# Designing a nanobody against IscX

The starting design is a 122-residue nanobody that sits against helices and an adjoining loop of its target, the Fe-S assembly protein IscX from Chloroflexota. Every structure and binding outcome here is computed rather than measured.

Target sequence: MSINPPANSLYWEATYAIARCLRETYPEMDVETVGFGQLLELVTALPGFADDPALANEAILNDILREWFEETHNE

Starting nanobody: QVQLQESGGGLVQPGGSLRLSCSASGSISKIYLMGWYRQALGKQRELVANIGSFGTINYIDSVKGRFTISRDNAKNMVYLQMNSLKPEDTAVYFCNALADISIDVIELQNYWGQGTQVTVSS

Here is the predicted structure of the unmutated complex.
């Protein structure tokens, strides 16, 4: 049993883990068409998401989207 | 710029039902999420349920199967049907909207109603 939190417990600050989960969940999504509103719904619907949706902010959402884009395009 | 107005709170016996309503008005560019939070005396405010404009719904575990959230996007209304109420559900319920108030640059803002009291007691 891990002494760390479960790997699928996602909080806003884990932006790289969130981006990976989005990549895995939506492998064919065109990330360039995803606005922040849609991103909010996609993240909060992830099975392991455990944070408060009201704590989302522009910087965190931008970081998630940038990482998701980079993983899709191998940048 | 966005005003939220709740209604539907009250006093009810255990096992009873209440329906909360919340309307959003004002300078609304886009509301991404609407939902309900609650705060019991001496506790931190907690999410109860939310619903997105694409229809995504989330509930906390303690209300699943008893509460139903729904949304009328054309009217900017959100509703919370609360069934099988328990004393533990006693709290002030706040409507929340997470909205973008700009069309050019993303400016996310949380808007909160003033709250409506729900009391479940015998």
């Amino acid at each position: 049993m891990s002494i760390n939190p479960p790997a699928n417990s996602l909080y806003w600050e884990a932006t790289y883990a969130i981006a990976r989960c989005l990549r895995e969940t939506y492998p064919e999504m065109d990330v360039e068409t995803v606005g922040f509103g849609q991103l909010l719904e996609l993240v909060t619907a992830l099975p392991g998401f455990a944070d408060d949706p009201a704590l989302a902010n522009e910087a965190i959402l931008n970081d998630i989207l940038r990482e998701w884009f980079e993983e899709t395009h191998n940048e | 710029q966005v005003q939220l107005q709740e209604s539907g709170g009250g006093l009810v016996q255990p096992g009873g039902s209440l329906r909360l309503s919340c309307s959003a008005s004002g300078s609304i560019s886009k509301i991404y999420l609407m939902g309900w939070y609650r705060q019991a005396l001496g506790k931190q405010r907690e999410l109860v349920a939310n619903i997105g404009s694409f229809g995504t719904i989330n509930y906390i575990d303690s209300v699943k199967g008893r509460f139903t959230i729904s949304r009328d996007n054309a009217k900017n209304m959100v509703y919370l049907q609360m069934n099988s109420l328990k004393p533990e559900d006693t709290a002030v319920y706040f409507c929340n909207a997470l909205a973008d108030i700009s069309i050019d640059v993303i400016e996310l803002q949380n808007y909160w109603g003033q709250g409506t009291q729900v009391t479940v007691s015998s």

Numbering is sequential along each chain, without an antibody scheme. Of the binder's three variable loops, CDR1 rests Tyr32 on target Phe36, Gly37 and Leu40, while CDR2 gathers Ser53, Phe54 and Thr56 around target Glu41. CDR3 reaches target Phe36, Leu40, Ala54 and Asn57, and framework residues Tyr37 and Leu47 meet the target from Asp52 to Ala54.

Each trial mutates the best design so far, called the template, and is compared with it.

## Trial 1: p.Gly52Asp

What happens when a CDR2 glycine gains an acidic side chain?

Result: Computed binding goes down, and the template stays. Binder Gly52 only grazes target Glu41, and the aspartate variant cannot be placed reliably. Crowding or repulsion between the acids may be responsible.

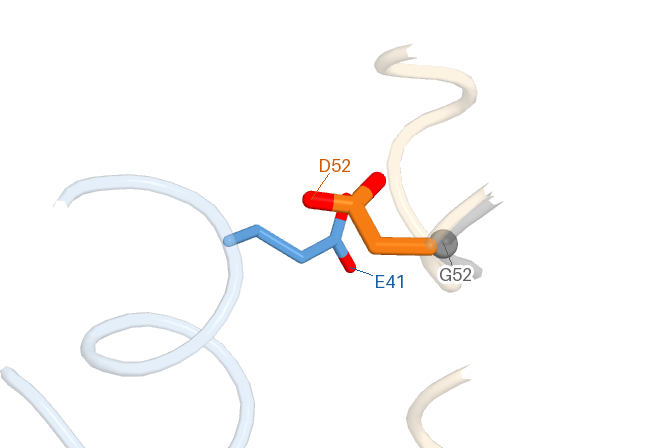
Mutation p.Gly52Asp overlaid on the template's pose near target Glu41, with the old side chain gray, the new one orange and the target's residues blue. These views use one predicted model apiece and draw its polar contacts as dashes; the text follows the consensus of the predictions, so the two can differ.

## Trial 2: p.Ser53Asn

How does an amide compare with a hydroxyl in CDR2?

Result: The variant is predicted to bind better and becomes the template. Both residues hydrogen-bond to target Glu41 through their own backbone, so the contacts do not explain the gain.

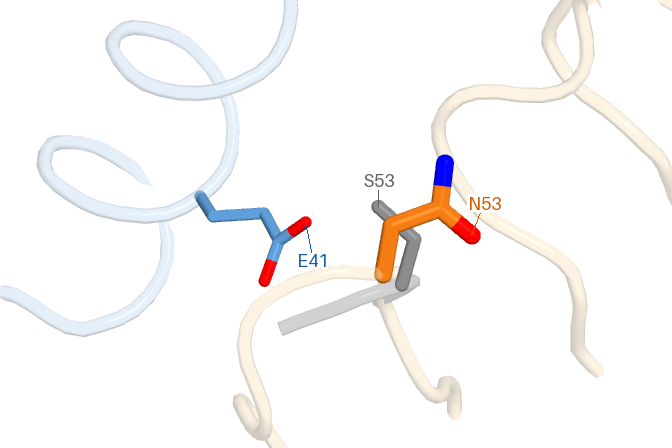
Mutation p.Ser53Asn beside target Glu41.

## Trial 3: p.Phe54Asn

What if CDR2 trades an aromatic ring for a small amide?

Result: Computed binding goes down sharply, so phenylalanine stays. Binder Phe54 lies against target Gly37, Gln38 and Glu41, and its backbone bonds to Glu41. The variant finds no dependable position. Asparagine could supply the same backbone bond, so the missing ring is the likelier cause.

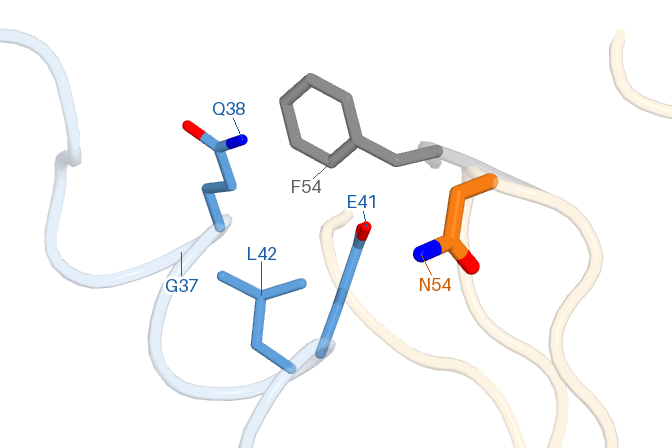
Mutation p.Phe54Asn with target Gly37, Gln38, Glu41 and Leu42.

## Trial 4: p.Gly55Arg

How does a long, positive side chain fare in place of this CDR2 glycine?

Result: The variant is predicted to bind far worse and is dropped. Binder Gly55 hardly meets target Glu41, and with arginine the placement becomes uncertain. Opposite charges can attract, but the loop may need a backbone shape that glycine adopts more easily.

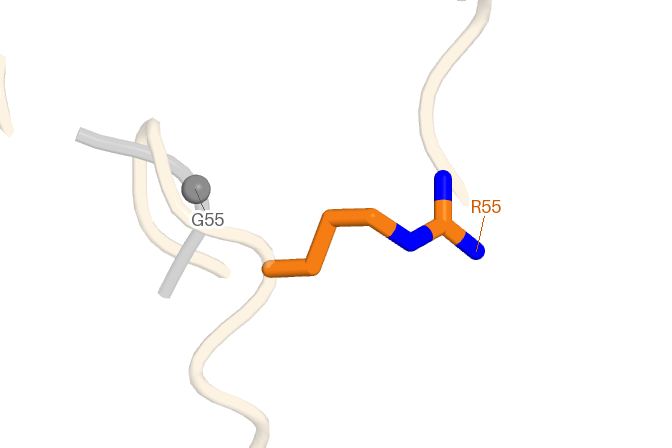
Mutation p.Gly55Arg, with no target residue near enough to draw.

## Trial 5: p.Gly52Tyr

What does an uncharged ring do at CDR2 position 52?

Result: Computed binding goes down steeply, and glycine remains. Its glancing contact with target Glu41 gives way to an unresolved complex. Since both aspartate and tyrosine fare poorly here, lack of room is a simpler explanation than charge.

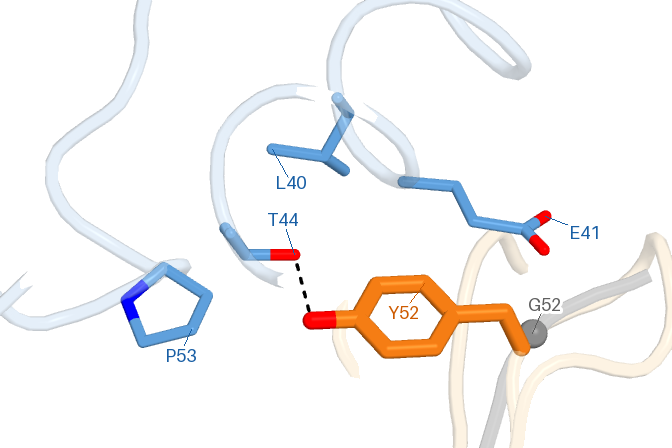
Mutation p.Gly52Tyr with target Leu40, Glu41, Thr44 and Pro53.

## Trial 6: p.Asn53Tyr

What follows when tyrosine goes one position further along CDR2?

Result: This design is predicted to bind worse, so asparagine is kept. Binder Asn53 bonds through its backbone to target Glu41, whereas the variant has no trustworthy placement. The bulky ring may disturb the loop.

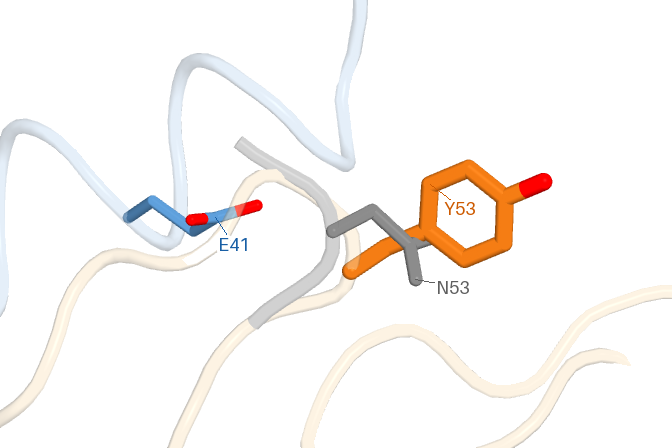
Mutation p.Asn53Tyr beside target Glu41.

## Trial 7: p.Asn110Lys

How does CDR3 respond when an amide becomes a charged amine?

Result: Computed binding goes down a long way, and the mutation is discarded. Binder Asn110 touches target Ala54 and hydrogen-bonds to its backbone. No convincing arrangement emerges with lysine, which is perhaps too long for such a close polar contact.

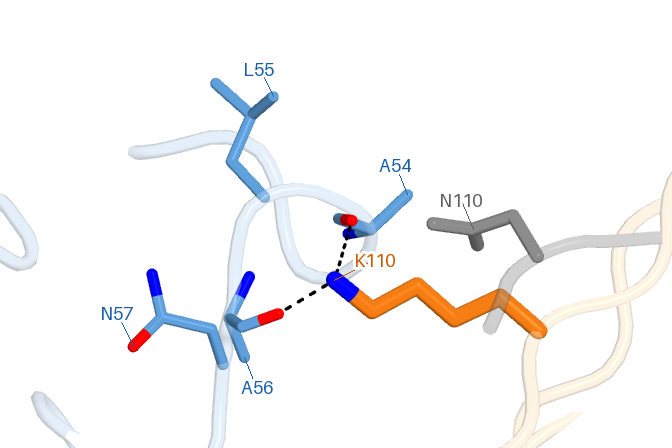
Mutation p.Asn110Lys with target Ala54, Leu55, Ala56 and Asn57.

## Trial 8: p.Tyr32His

What comes of a smaller ring in CDR1?

Result: Computed binding goes up, and His32 joins Asn53 in the template. Histidine keeps tyrosine's contacts with target Gly37 and Leu40 but loses Phe36. Binder Glu107 also comes close to the like-charged target Glu58. Neither change is obviously helpful, leaving the improvement unexplained.

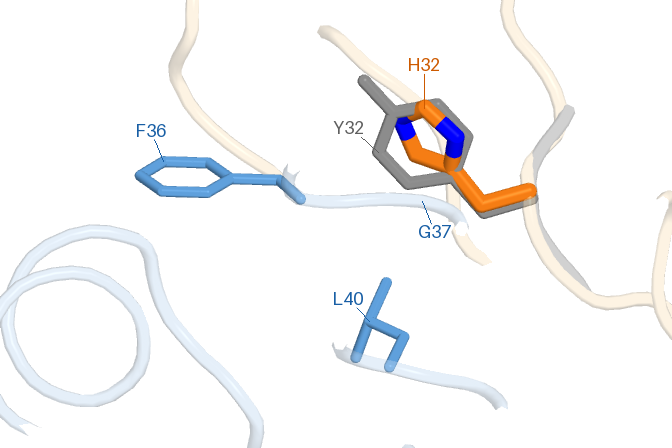
Mutation p.Tyr32His with target Phe36, Gly37 and Leu40.

## Trial 9: p.Leu108Ile

What changes when a CDR3 leucine becomes its isomer?

Result: The variant is predicted to bind worse and is set aside. Binder Leu108 rests on target Ala56 and Asn57, while isoleucine meets target Phe36 instead. Branching nearer the backbone may steer the side chain away from the target's loop.

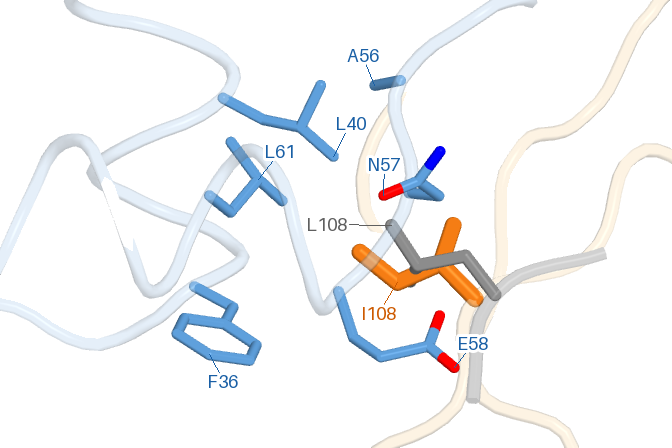
Mutation p.Leu108Ile with target residues including Phe36, Ala56 and Asn57.

## Trial 10: p.Asn50Tyr

What does a large aromatic residue do at the start of CDR2?

Result: Computed binding goes down markedly, leaving the template unchanged. Binder Asn50 just brushes target Pro53. Tyrosine lies against target Tyr11 and hydrogen-bonds to target Asp51, but with the nanobody docked differently. These new contacts probably come at the cost of a better overall fit.

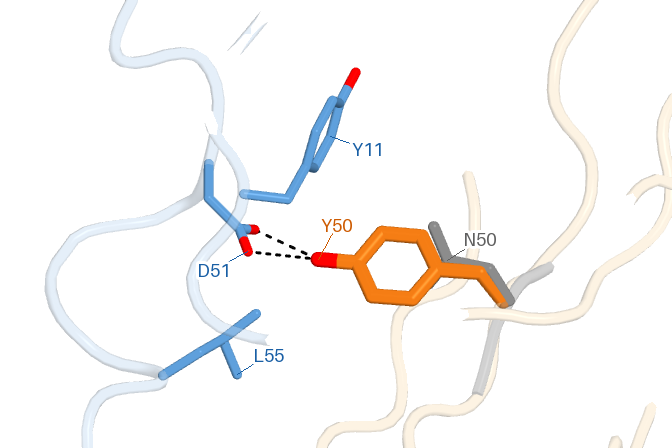
Mutation p.Asn50Tyr with target Tyr11, Asp51 and Leu55, the old binder overlaid on the new pose.

## Trial 11: p.Asn58Lys/p.Leu108Tyr

How do a lysine in CDR2 and a tyrosine in CDR3 fare together?

Result: The design is predicted to bind far better, and both mutations enter the template. Binder Asn58 only skims target Thr44 and Ala45. Lysine lies against Ala45 and hydrogen-bonds to the backbone of target Thr44, Leu46 and Phe49, whose carbonyl oxygens are natural partners for its amine. At binder position 108, leucine touches target Ala56 and Asn57, whereas tyrosine covers a nonpolar patch of Leu40, Ala54, Ala56 and Leu61.

The nanobody also shifts. Its Leu33 settles onto target Glu41, Thr44 and Pro53, its His32 leaves target Gly37, and its Tyr37 lets go of target Asp52. Either mutation could contribute, and neither is tested alone.

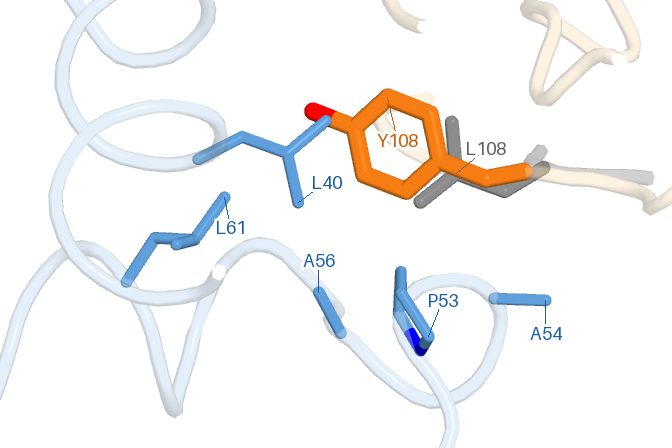
Mutation p.Leu108Tyr with target Leu40, Pro53, Ala54, Ala56 and Leu61, the old binder overlaid on the new pose.

## Trial 12: p.Leu98Val

What is the effect of shortening a hydrophobic side chain in CDR3?

Result: Computed binding goes down heavily, so leucine stays. Binder Leu98 spans target Leu40, Pro53 and Ala54, but valine reaches only Leu40. The binder moves: its His32 trades target Leu40 for Gly37, Gln38 and Glu41, and its Leu33 loses target Glu41 and Thr44. Leucine's reach appears to keep neighboring contacts seated.

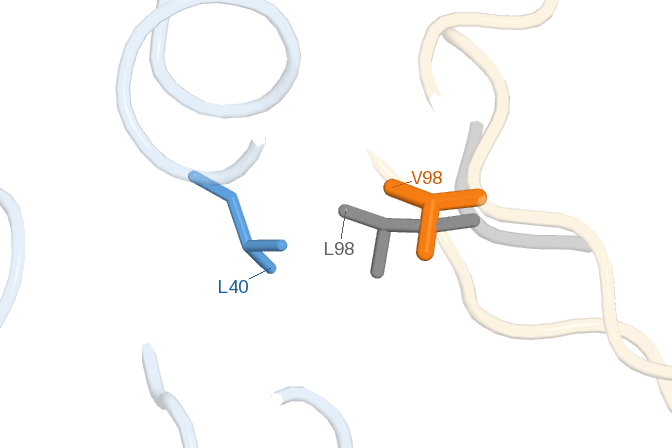
Mutation p.Leu98Val with target Leu40, the old binder overlaid on the new pose.

## Trial 13: p.Asn53Leu

What if CDR2 position 53 becomes nonpolar at a similar size?

Result: The variant is predicted to bind worse and is not kept. The backbone bond to target Glu41 survives, while binder His32 gains target Gly37 and binder Ile106 gains target Leu61. These contacts do not explain the decline, though the leucine and tyrosine results suggest a preference for a compact polar residue.

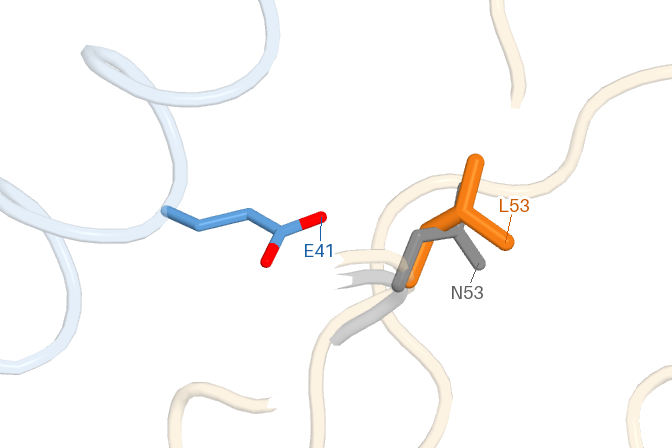
Mutation p.Asn53Leu beside target Glu41.

## Trial 14: p.Thr56Lys

How does a positive charge compare with this CDR2 hydroxyl?

Result: Computed binding goes down greatly, and threonine is retained. Binder Thr56 both touches and hydrogen-bonds to target Glu41, while the lysine variant has no clear binding position. A short, well-placed donor seems to suit this glutamate better than a long, charged one.

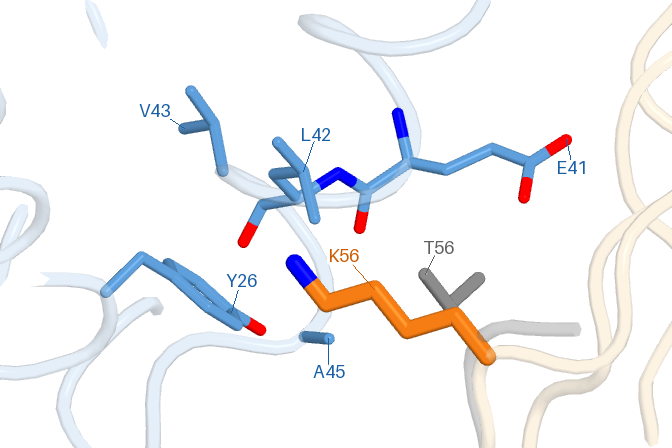
Mutation p.Thr56Lys overlaid on the template's pose, with target Tyr26, Glu41, Leu42, Val43 and Ala45.

## Trial 15: p.Leu33Ser

What happens when a CDR1 leucine turns small and polar?

Result: This variant is predicted to bind much worse, and the template stands. Binder Leu33 bridges target Glu41, Thr44 and Pro53. With serine the complex is poorly defined, plausibly because that nonpolar bridge is gone.

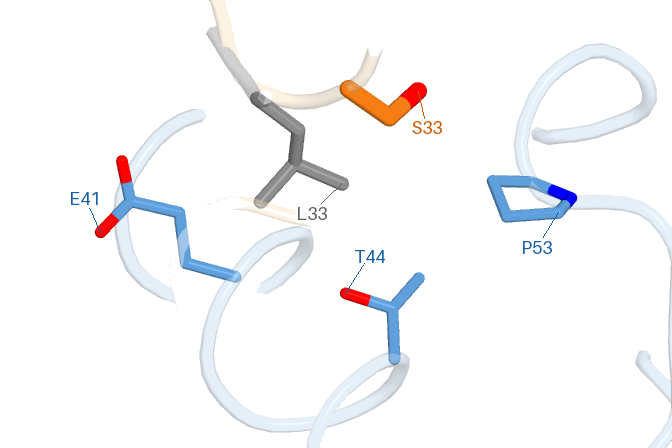
Mutation p.Leu33Ser with target Glu41, Thr44 and Pro53.

## Trial 16: p.Leu98Glu

How does an acid fare at CDR3 position 98?

Result: Computed binding goes down severely, so leucine again remains. Its contacts with target Leu40, Pro53 and Ala54 give way to an uncertain placement. Burying a carboxylate among these nonpolar residues would probably be costly.

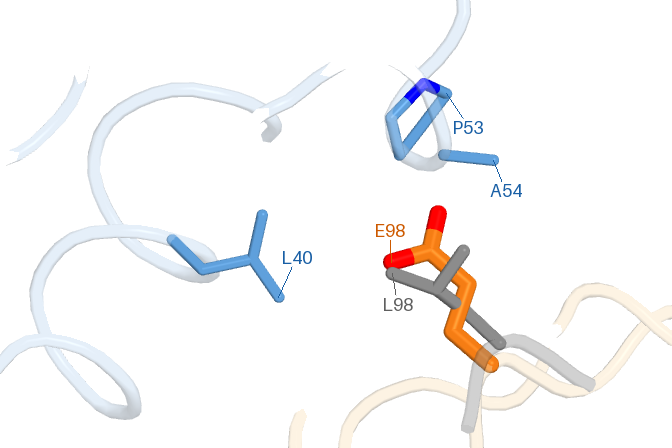
Mutation p.Leu98Glu overlaid on the template's pose, with target Leu40, Pro53 and Ala54.

## Trial 17: p.Leu33Gly

What if CDR1 position 33 takes a glycine?

Result: The design is predicted to bind far worse and is dropped. No side chain remains to meet target Glu41, Thr44 and Pro53, and no reliable complex emerges. Together with serine, this points to a need for nonpolar bulk.

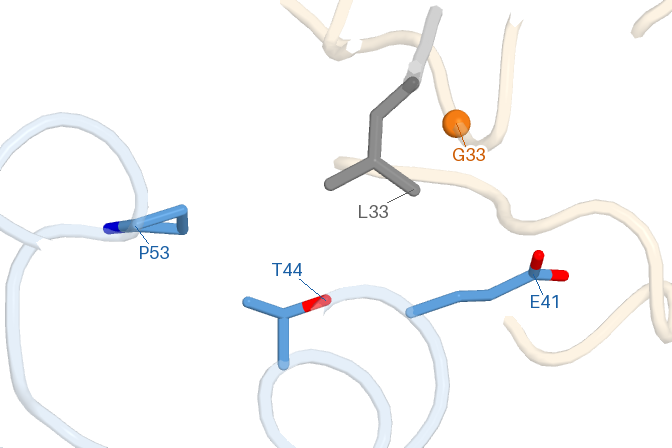
Mutation p.Leu33Gly with target Glu41, Thr44 and Pro53.

## Trial 18: p.Leu33Ile/p.Gln109Glu

What comes of pairing isoleucine in CDR1 with an acid in CDR3?

Result: Computed binding is about level, and the template is kept. Binder Ile33 holds target Glu41 and Thr44 but loses Pro53, and binder Phe54 loses target Gly37. Binder residue 109 only grazes target Ala54 in either form. Both mutations seem tolerated, although opposing effects could cancel.

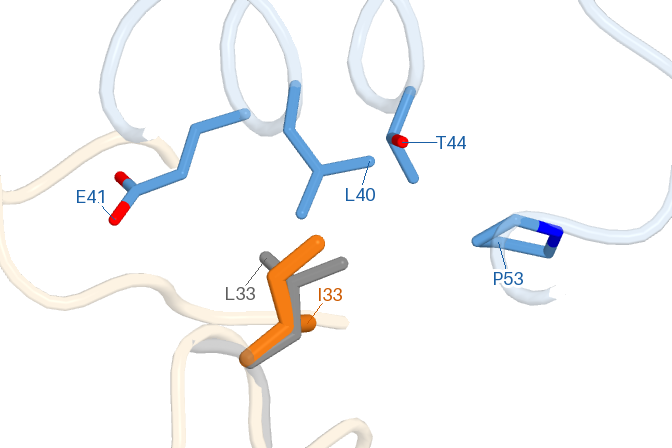
Mutation p.Leu33Ile with target Leu40, Glu41, Thr44 and Pro53.

## The final design: p.Tyr32His/p.Ser53Asn/p.Asn58Lys/p.Leu108Tyr

The best design overall is the template from trial 11. It is predicted to bind far better than the start, with a confidently modelled interface.

Final nanobody: QVQLQESGGGLVQPGGSLRLSCSASGSISKIHLMGWYRQALGKQRELVANIGNFGTIKYIDSVKGRFTISRDNAKNMVYLQMNSLKPEDTAVYFCNALADISIDVIEYQNYWGQGTQVTVSS

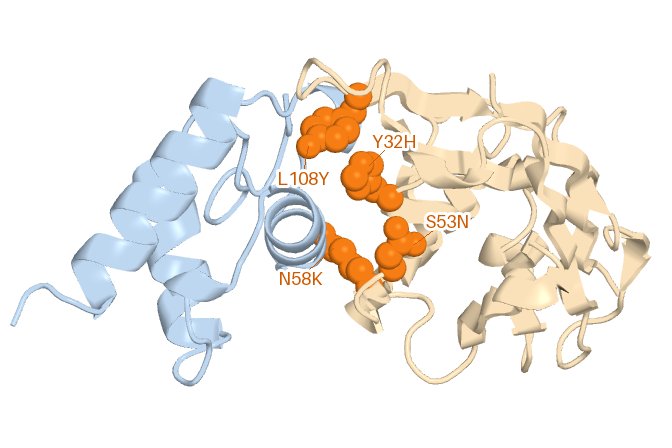
The whole final complex, with the target pale blue, the binder pale orange and side chains that differ from the start as orange spheres.

## What IscX wants from a binder

Around target Glu41, the predictions favor a CDR2 that offers backbone hydrogen bonds, a compact polar residue at 53, a ring at 54 and threonine at 56. On the nonpolar surface around target Leu40 and Pro53, they favor binder Leu98 and a leucine-sized hydrophobic residue at 33, with histidine over tyrosine at 32.

They also favor, as a pair, binder Lys58 reaching the target's backbone and binder Tyr108 covering the patch beside target Leu61. Binder Asn110, which ends up hydrogen-bonded to target Asp52, and the untested binder Ile106, against target Phe36 and Glu58, complete the interface.

In the binder, the predictions disfavor replacing Gly52 or Gly55, putting tyrosine at 50 or 53 or leucine at 53, shrinking 33, 54 or 98, and placing an acid at 98. Although the target is acidic, they also disfavor the positive residues tried at 55, 56 and 110, suggesting that local fit matters more than net charge.